The target is an AraC family transcriptional regulator from Vibrio sp. EA2.

Target sequence: SLTTVEMALPYPTDKRLIQICHLLQDQPASRQSIDEWGKRVGLTGRSVSRLFMNQTGMTFQKWRQRVRLLHALSLLLKPEPIAQVAYQCGYDSLSAFNQAFKLQFGCTASQLPLTLMQL

Starting nanobody, numbered sequentially along the chain: QVQLQESGGGLVQAGGSLRLSCKASGITFSDYFMTWYRQAPGKERELVALISDEGRTATVDSVKGRFTISRDNVQNTVYLEMNNLKPEDTAVYYCNALHAQTGYSYWGQGTQVTVSS

The two are predicted to dock like this:
């Protein structure tokens, strides 16, 4: 079968990198660079990048993108303008957001007309 | 062991209706976004509808007004009510459970829906 893009967030084992992961999940819209995240935990951005790939099997940027898109899914199911959702997930354009969202979820966010229903 | 079991598929004439069910076990069902995907022969699996843990829903444009997703957190079941079915809705329909915080997800085995002219 055709694969759905995997959404799992594999965690690193290094405590400093775990702290970064928690902060990323708490602040999905943050635009801080890998150097700035590293500084918070006493690492260079180069060190963060190398250790993150070695311990998780994916790049820091890909990991952050997954966090942002998981957050996007939650926001899209609320009555908010889609451009605002894109911004709240750290994207500077709706086009970039839709492209990334489609890669993960199989349709663009703009293709999901919301139907609000009470349980 | 996590299991998602779809049911309710079958053969139906164009204009007809079907109700798909997906019963979940082995997860805390109320913590998961539930989605329906479909895959027609030779095509990529595509999202059809989703429902949040809070019951908010979205559907794709191609099925807007015809398909309705709902959930029953007591029965740990998500449903897809499909009305005014068209031959292009012919596909295997899969349910998916996605934990929004961890990204962990599970797939059902799929149920065939065939819509004849």
């Amino acid at each position: 079968s055709l694969t759905t893009v995997e959404m799992a967030l594999p965690y690193p084992t290094d405590k400093r990198l775990i702290q970064i992961c928690h902060l990323l999940q708490d602040q999905p819209a943050s635009r801080q660079s890998i150097d700035e995240w590293g500084k918070r935990v006493g690492l260079t951005g180069r060190s963060v990048s190398r250790l993150f790939m070695n311990q998780t099997g994916m790049t820091f940027q890909k990991w952050r993108q997954r966090v942002r898109l998981l957050h996007a899914l939650s926001l899209l199911l609320k009555p908010e303008p889609i451009a605002q959702v894109a911004y709240q997930c750290g994207y500077d354009s709706l086009s970039a957001f839709n492209q990334a969202f489609k890669l993960q979820f199989g349709c663009t966010a703009s293709q999901l007309p919301l139907t609000l229903m009470q349980l | 062991q996590v299991q998602l079991q779809e049911s309710g598929g079958g053969l139906v004439q164009a204009g007809g209706s079907l109700r798909l069910s997906c019963k979940a076990s082995g997860i805390t069902f109320s913590d998961y976004f539930m989605t329906w995907y479909r895959q027609a022969p030779g095509k990529e699996r595509e999202l059809v509808a989703l429902i949040s843990d809070e019951g908010r829903t979205a559907t794709v444009d191609s099925v807007k007004g015809r398909f309705t997703i709902s959930r029953d957190n007591v029965q740990n079941t998500v449903y897809l009510e499909m009305n005014n079915l068209k031959p292009e809705d012919t596909a295997v329909y899969y349910c998916n459970a996605l934990h929004a915080q961890t990204g962990y997800s599970y797939w059902g085995q799929g149920t065939q829906v065939t819509v004849s002219s």

Every structure and binding effect described here is computed, and none has been measured.

Q: What does F33L+D53S+A100V do to the starting nanobody?

A: Predicted binding is much weaker, so the start remains the running best. The mutant cannot be placed on the target reliably. In the start, Phe33 of CDR1 rests on the target's helical Leu73 and Ser74 and neighboring Leu77, while binder Asp53 and Ala100 make little or no contact. Losing the ring is a plausible cause, though not an isolated one.

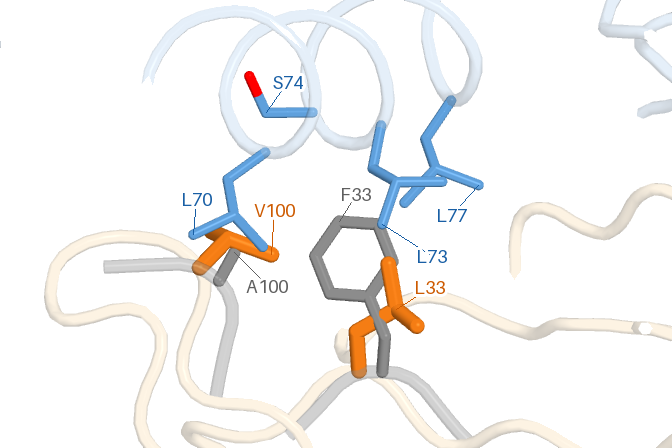
F33L and A100V near target Leu70, Leu73, Ser74 and Leu77, with old side chains gray, new ones orange and target residues blue. Only one of the repeated predictions is pictured each time, with dashes for its possible hydrogen bonds; the discussion ignores those that don't recur across predictions.

Q: How does L50M+R56Y+A100L fare?

A: Predicted binding is stronger, and this becomes the running best. In CDR2, Tyr56 keeps arginine's contact with target Leu77 and adds Lys78 and Met117. In CDR3, Leu100 settles against target Leu73 and Ser74, where alanine offered little. Binder Glu54 also gains a salt bridge to target Lys78. The added nonpolar contact probably outweighs the losses: Met50 keeps target Leu77 but gives up Leu73 and Leu112, and binder Asp61 loses a backbone hydrogen bond.

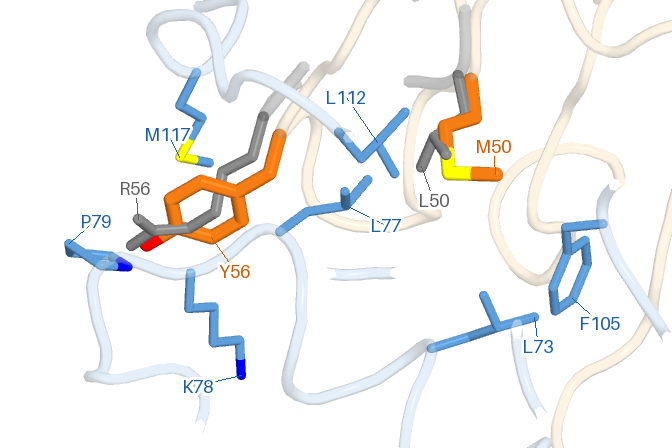
R56Y and L50M with target Leu73, Leu77, Lys78, Leu112 and Met117.

Q: What about E54Y+T59Y, both in CDR2?

A: This pair weakens predicted binding and is dropped. Tyr54 gives up the salt bridge to target Lys78 and finds no lasting partner. Tyr59, like the threonine before it, only skims the target around Leu112 to Thr115, and binder Met50 slips off target Leu77. Neither ring adds real packing.

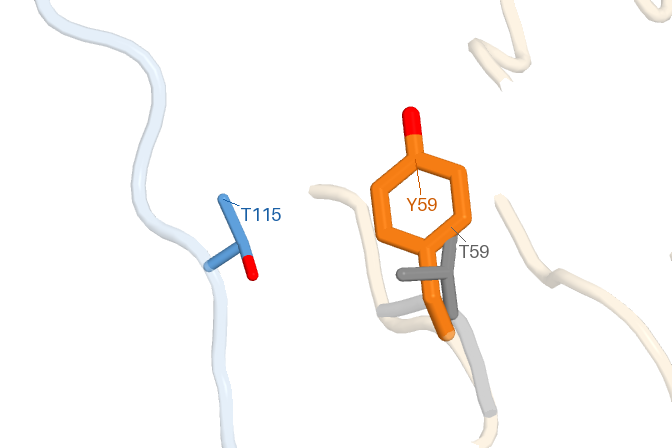
T59Y beside target Thr115.

Q: And if the pair is F33I+E54Y?

A: Predicted binding is far weaker, and the running best stands. The salt bridge goes again, while Ile33 still meets target Leu73 and Leu77 and binder Ser52 gains contact with that same Leu77. The contacts do not explain so large a drop, though isoleucine may cover the leucines less well than a flat ring.

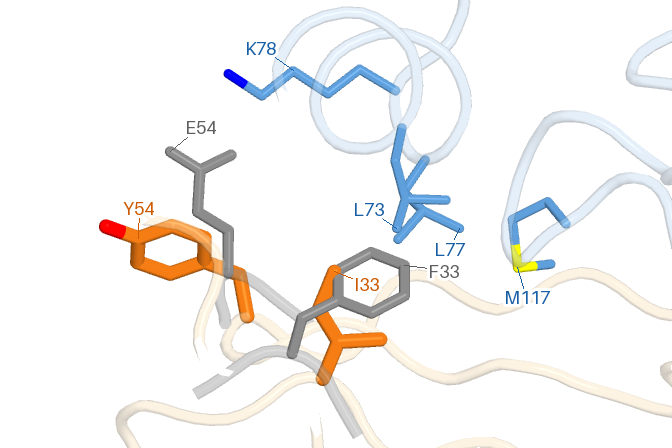
F33I and E54Y with target Leu73, Leu77, Lys78 and Met117.

Q: Where does F33L+S52L lead?

A: To weaker predicted binding, so neither substitution stays. Leu33 holds target Leu73 but lets go of Leu77, and the bulkier Leu52 in CDR2 merely brushes Ser74, Leu77 and Lys78. The binder also loses its Glu54 salt bridge and the contact from Leu100 to target Ser74. Staying hydrophobic at position 33 may not be enough.

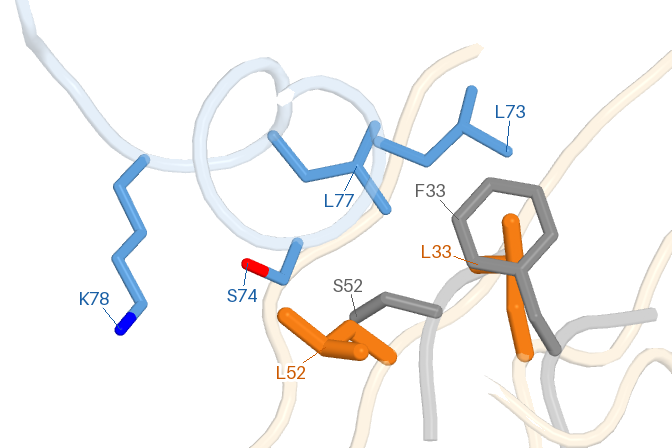
F33L and S52L with target Leu73, Ser74, Leu77 and Lys78.

Q: What happens in CDR3 with L98I+G103A?

A: The mutant is predicted to bind much more weakly and is set aside. Residue 98 moves from target Leu70 to Phe105. Ala103 lies against target Met7, Ala8 and Leu9, but glycine's backbone hydrogen bond to Ala8 is gone. The nanobody shifts and picks up contacts elsewhere, which apparently fail to compensate. Even a methyl group may disturb such close backbone pairing.

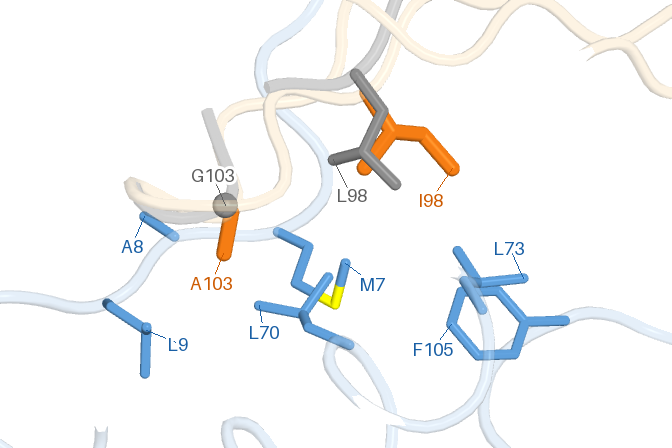
G103A and L98I with target Met7, Ala8, Leu9, Leu70 and Phe105.

Q: How does CDR2 respond to Y56V+A58E?

A: Predicted binding falls sharply, leaving the running best unchanged. Val56 retains target Leu77 but loses Lys78 and Met117, which the longer tyrosine reached. As the pose shifts, residue 58 trades target Leu112 for Leu77 and Leu114. An acidic group among leucines is probably costly.

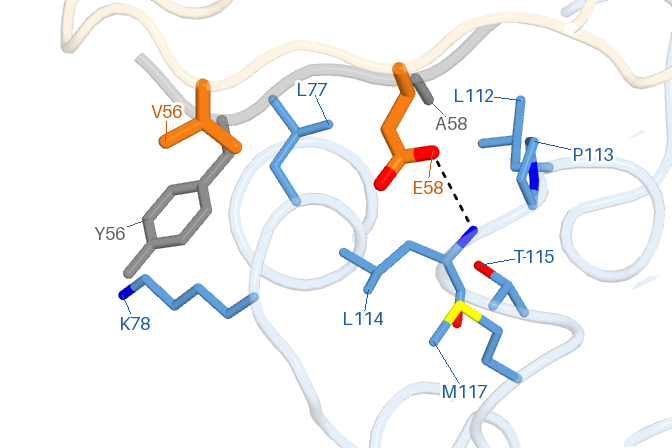
Y56V and A58E with target Leu77, Lys78, Leu112, Leu114 and Met117.

Q: What is the effect of F33E+Y56D?

A: Much weaker predicted binding, and the mutant is discarded. The nanobody docks differently: Glu33 hydrogen-bonds to target Thr59 and lies against Gln61, while Asp56 grazes Arg46. Both original rings rested on target Leu77, and carboxylates, which prefer water, seem unable to anchor there.

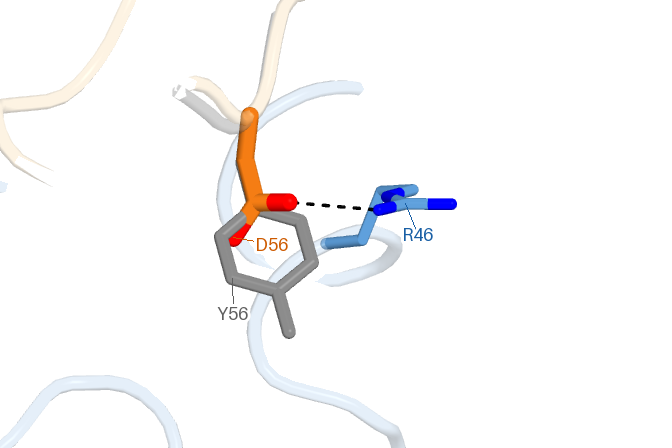
Y56D near target Arg46, with the old binder laid onto the new pose.

Q: What comes of Y56T+A58V+Y104W?

A: Predicted binding weakens, so the running best holds. Thr56 keeps only target Leu77, and Trp104 in CDR3 sits more loosely on target Ala8 than tyrosine did. Val58 adds target Pro113 to its Leu112 contact, and the framework gains contacts as the pose shifts. However, binder Phe33 leaves target Leu73, binder Met50 leaves Leu77, and the salt bridge breaks, which together probably costs more.

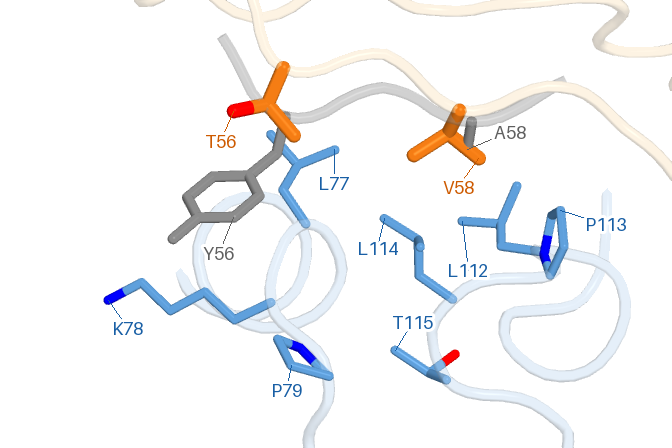
A58V and Y56T with target Leu77, Lys78, Leu112 and Pro113.

Q: How does I51A+L98W compare with the running best?

A: It is far weaker in predicted binding and is not kept. Ala51 in CDR2 loses isoleucine's faint contact with target Leu77 and Gln118. Trp98 lies on target Met7 and Phe105 instead of Leu70, and binder Met50 comes off target Leu77. Both replacements tried at 98 abandon that Leu70, hinting that leucine's shape suits the spot.

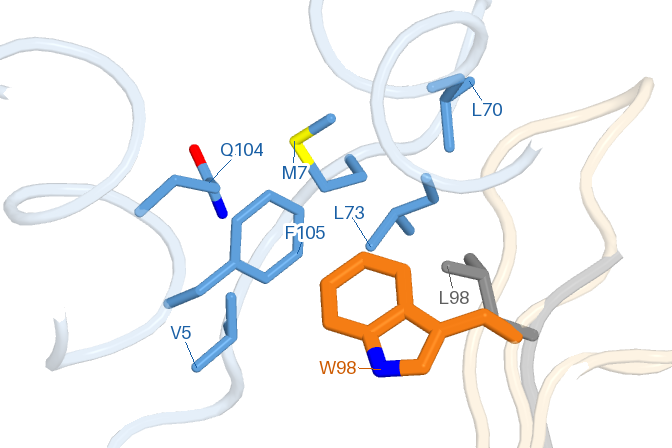
L98W with target Met7, Leu70 and Phe105.

Q: What does I51Q+L100I+G103V bring?

A: A large loss in predicted binding, so nothing is carried forward. No dependable pose emerges, leaving no new contacts to read. Binder Leu100 had rested on target Leu73 and Ser74, Gly103 had paired with the backbone of target Ala8, and Ile51 was peripheral. Branched side chains may crowd CDR3, but the cause is unresolved.

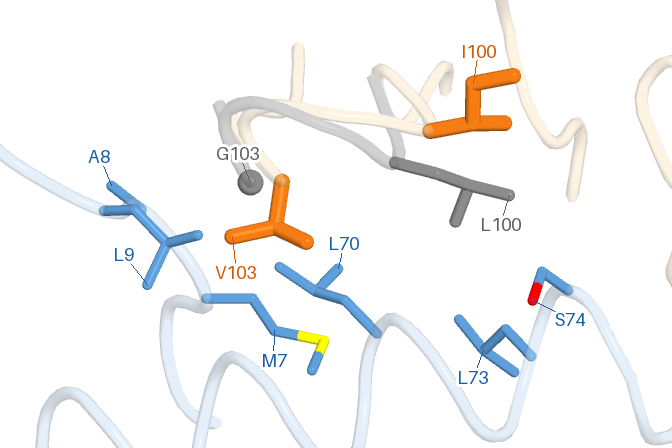
G103V and L100I laid onto the earlier design's pose, near target Ala8, Leu9, Leu73 and Ser74.

Q: What follows from A58R+H99N?

A: Predicted binding strengthens, giving a new running best. Alanine at 58 met only target Leu112. Arginine hydrogen-bonds to the backbone of target Leu76, Lys78, Glu80 and Leu112, and lies along Leu76 and Leu112 to Leu114. Its long stem suits nonpolar neighbors, while its tip can donate to backbone carbonyls. Framework Glu46 and Leu47 also engage target Gly106 and Phe105, respectively. CDR3 position 99 makes no lasting contact before or after, so Arg58 is the likelier contributor, although it is not tested alone.

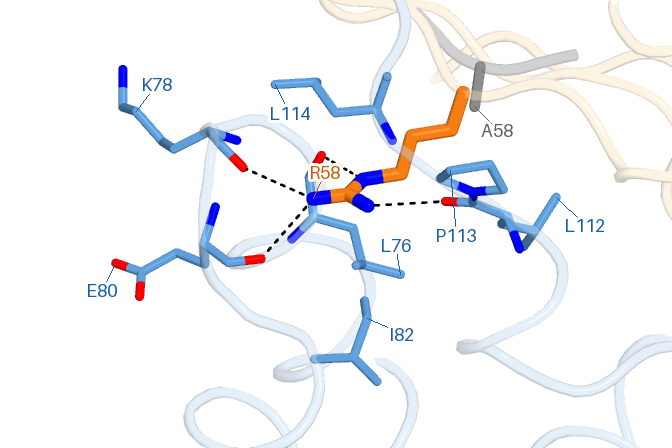
A58R with target Leu76, Lys78, Glu80 and Leu112 to Leu114.

Q: How does S52I+T59P turn out?

A: Predicted binding is much weaker, and both substitutions are dropped. Despite its size, Ile52 has less hold on target Leu77 than serine had. Pro59 loses threonine's light contact with the target around Gln111 to Thr115, and the new contacts of framework Glu46 and Leu47 vanish. Proline's rigid backbone may distort the segment beside binder Arg58.

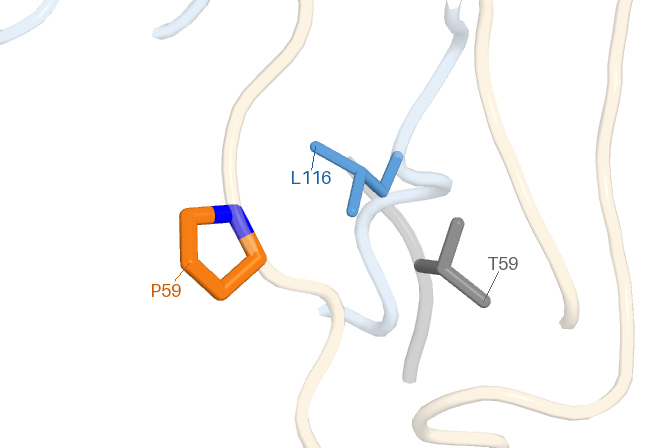
T59P near target Leu116, with the old binder laid onto the new pose.

Q: What about Y56G+R58P?

A: The prediction is for weaker binding, so the running best stays. Tyr56 had covered target Leu77, Pro79 and Leu114, whereas glycine scarcely reaches Leu77. Pro58 meets target Leu77 and Leu116 but cannot donate arginine's hydrogen bonds. The pose shifts and the framework contacts again disappear, losses that a new contact from binder Met50 to target Leu112 seems unable to offset.

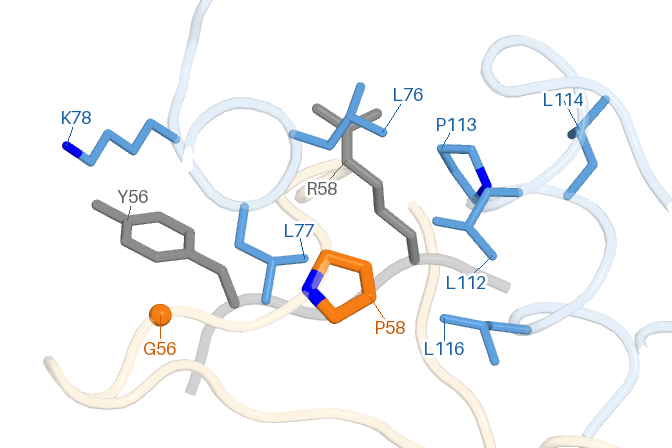
R58P and Y56G with target Leu76, Leu77, Leu112, Leu114 and Leu116.

Q: What does T57S+Q101D do?

A: Predicted binding is about the same, and the running best is retained. Ser57 in CDR2 preserves the backbone hydrogen bond to target Thr115, and Asp101 in CDR3 preserves the one to target Gln25. Both bonds use the binder's main chain, which likely explains the tolerance.

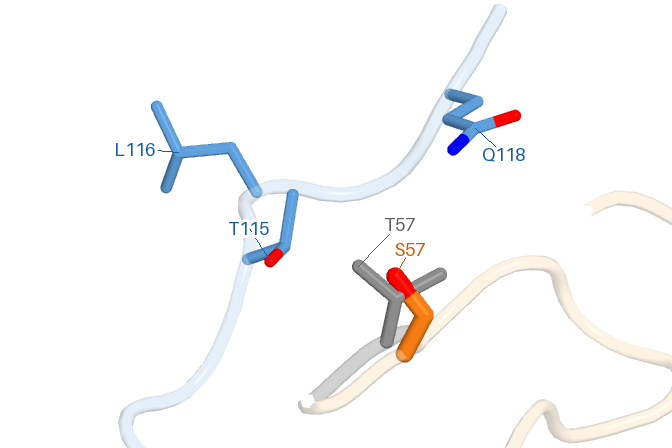
T57S with target Thr115, Leu116 and Gln118.

Q: What is the result of E54F+G55E?

A: Stronger predicted binding makes this the running best. Binder Glu54 by now only grazes target Lys78, so there is no steady salt bridge to lose, and Phe54 only grazes Met117. Glu55 forms a backbone hydrogen bond with target Met117, where glycine made passing contact. Binder Ile51 and Thr57 close onto that methionine too, and Met50 gains target Leu73. A better seated CDR2 probably outweighs binder Ser52 leaving target Leu77 and Arg58 losing its bond to Lys78.

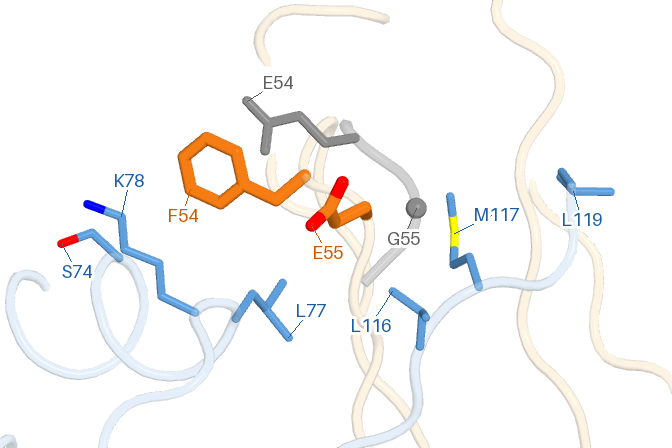
G55E and E54F with target Leu77, Lys78, Leu116 and Met117.

Q: How does F54E+E55G+Y56R fare?

A: Restoring these starting residues weakens predicted binding, so the running best stands. Glu54 and Gly55 have no stable partners, and the backbone bond to target Met117 is lost, along with the packing on it by binder Ile51 and Thr57. Arg56 keeps target Leu77 but not Pro79, Leu114 or Leu116. Small gains elsewhere apparently cannot replace this coverage.

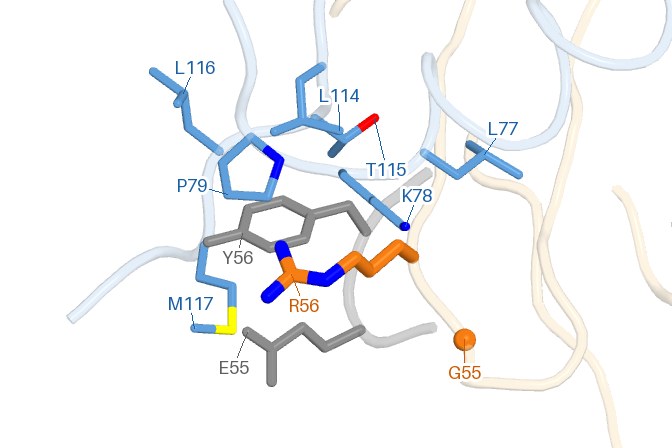
Y56R and E55G with target Leu77, Pro79, Leu114, Leu116 and Met117.

The best design overall carries L50M+E54F+G55E+R56Y+A58R+H99N+A100L. Its predicted binding is far stronger than the start's, and its interface is modelled with confidence.

Final sequence: QVQLQESGGGLVQAGGSLRLSCKASGITFSDYFMTWYRQAPGKERELVAMISDFEYTRTVDSVKGRFTISRDNVQNTVYLEMNNLKPEDTAVYYCNALNLQTGYSYWGQGTQVTVSS

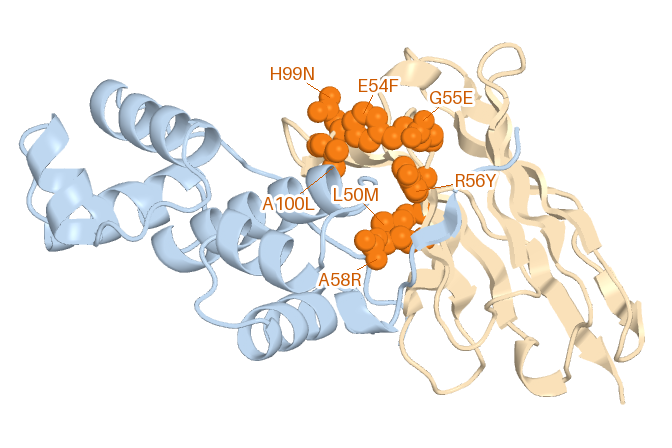
The whole final complex, with the target pale blue, the binder pale orange and side chains that differ from the start as orange spheres.

Q: What does this target want from a binder?

A: With the caveat that no substitution is tested alone, the predictions favor broad nonpolar cover for the target's leucines. That means an aromatic ring at binder 33 and methionine at 50 over target Leu73 and Leu77, tyrosine at 56 across Leu77, Pro79, Leu114 and Leu116, and leucines at binder 98 and 100 against the helix bearing Leu70 to Ser74. At binder 58 they favor arginine, which combines packing with hydrogen bonds to the target's backbone.

They also favor backbone pairing: binder Glu55, Thr57 and Asp61 with target Met117, Thr115 and Gln111; binder Leu47 with target Phe105; and binder Thr102 and Gly103 with target Leu9 and Ala8. Binder 57 and 101 appear to tolerate other small or polar side chains.

The predictions argue against shrinking the rings at binder 33 and 56, placing acids among the target's leucines, putting proline at 58 or 59, reshaping Leu98, and adding bulk at 52 or 103.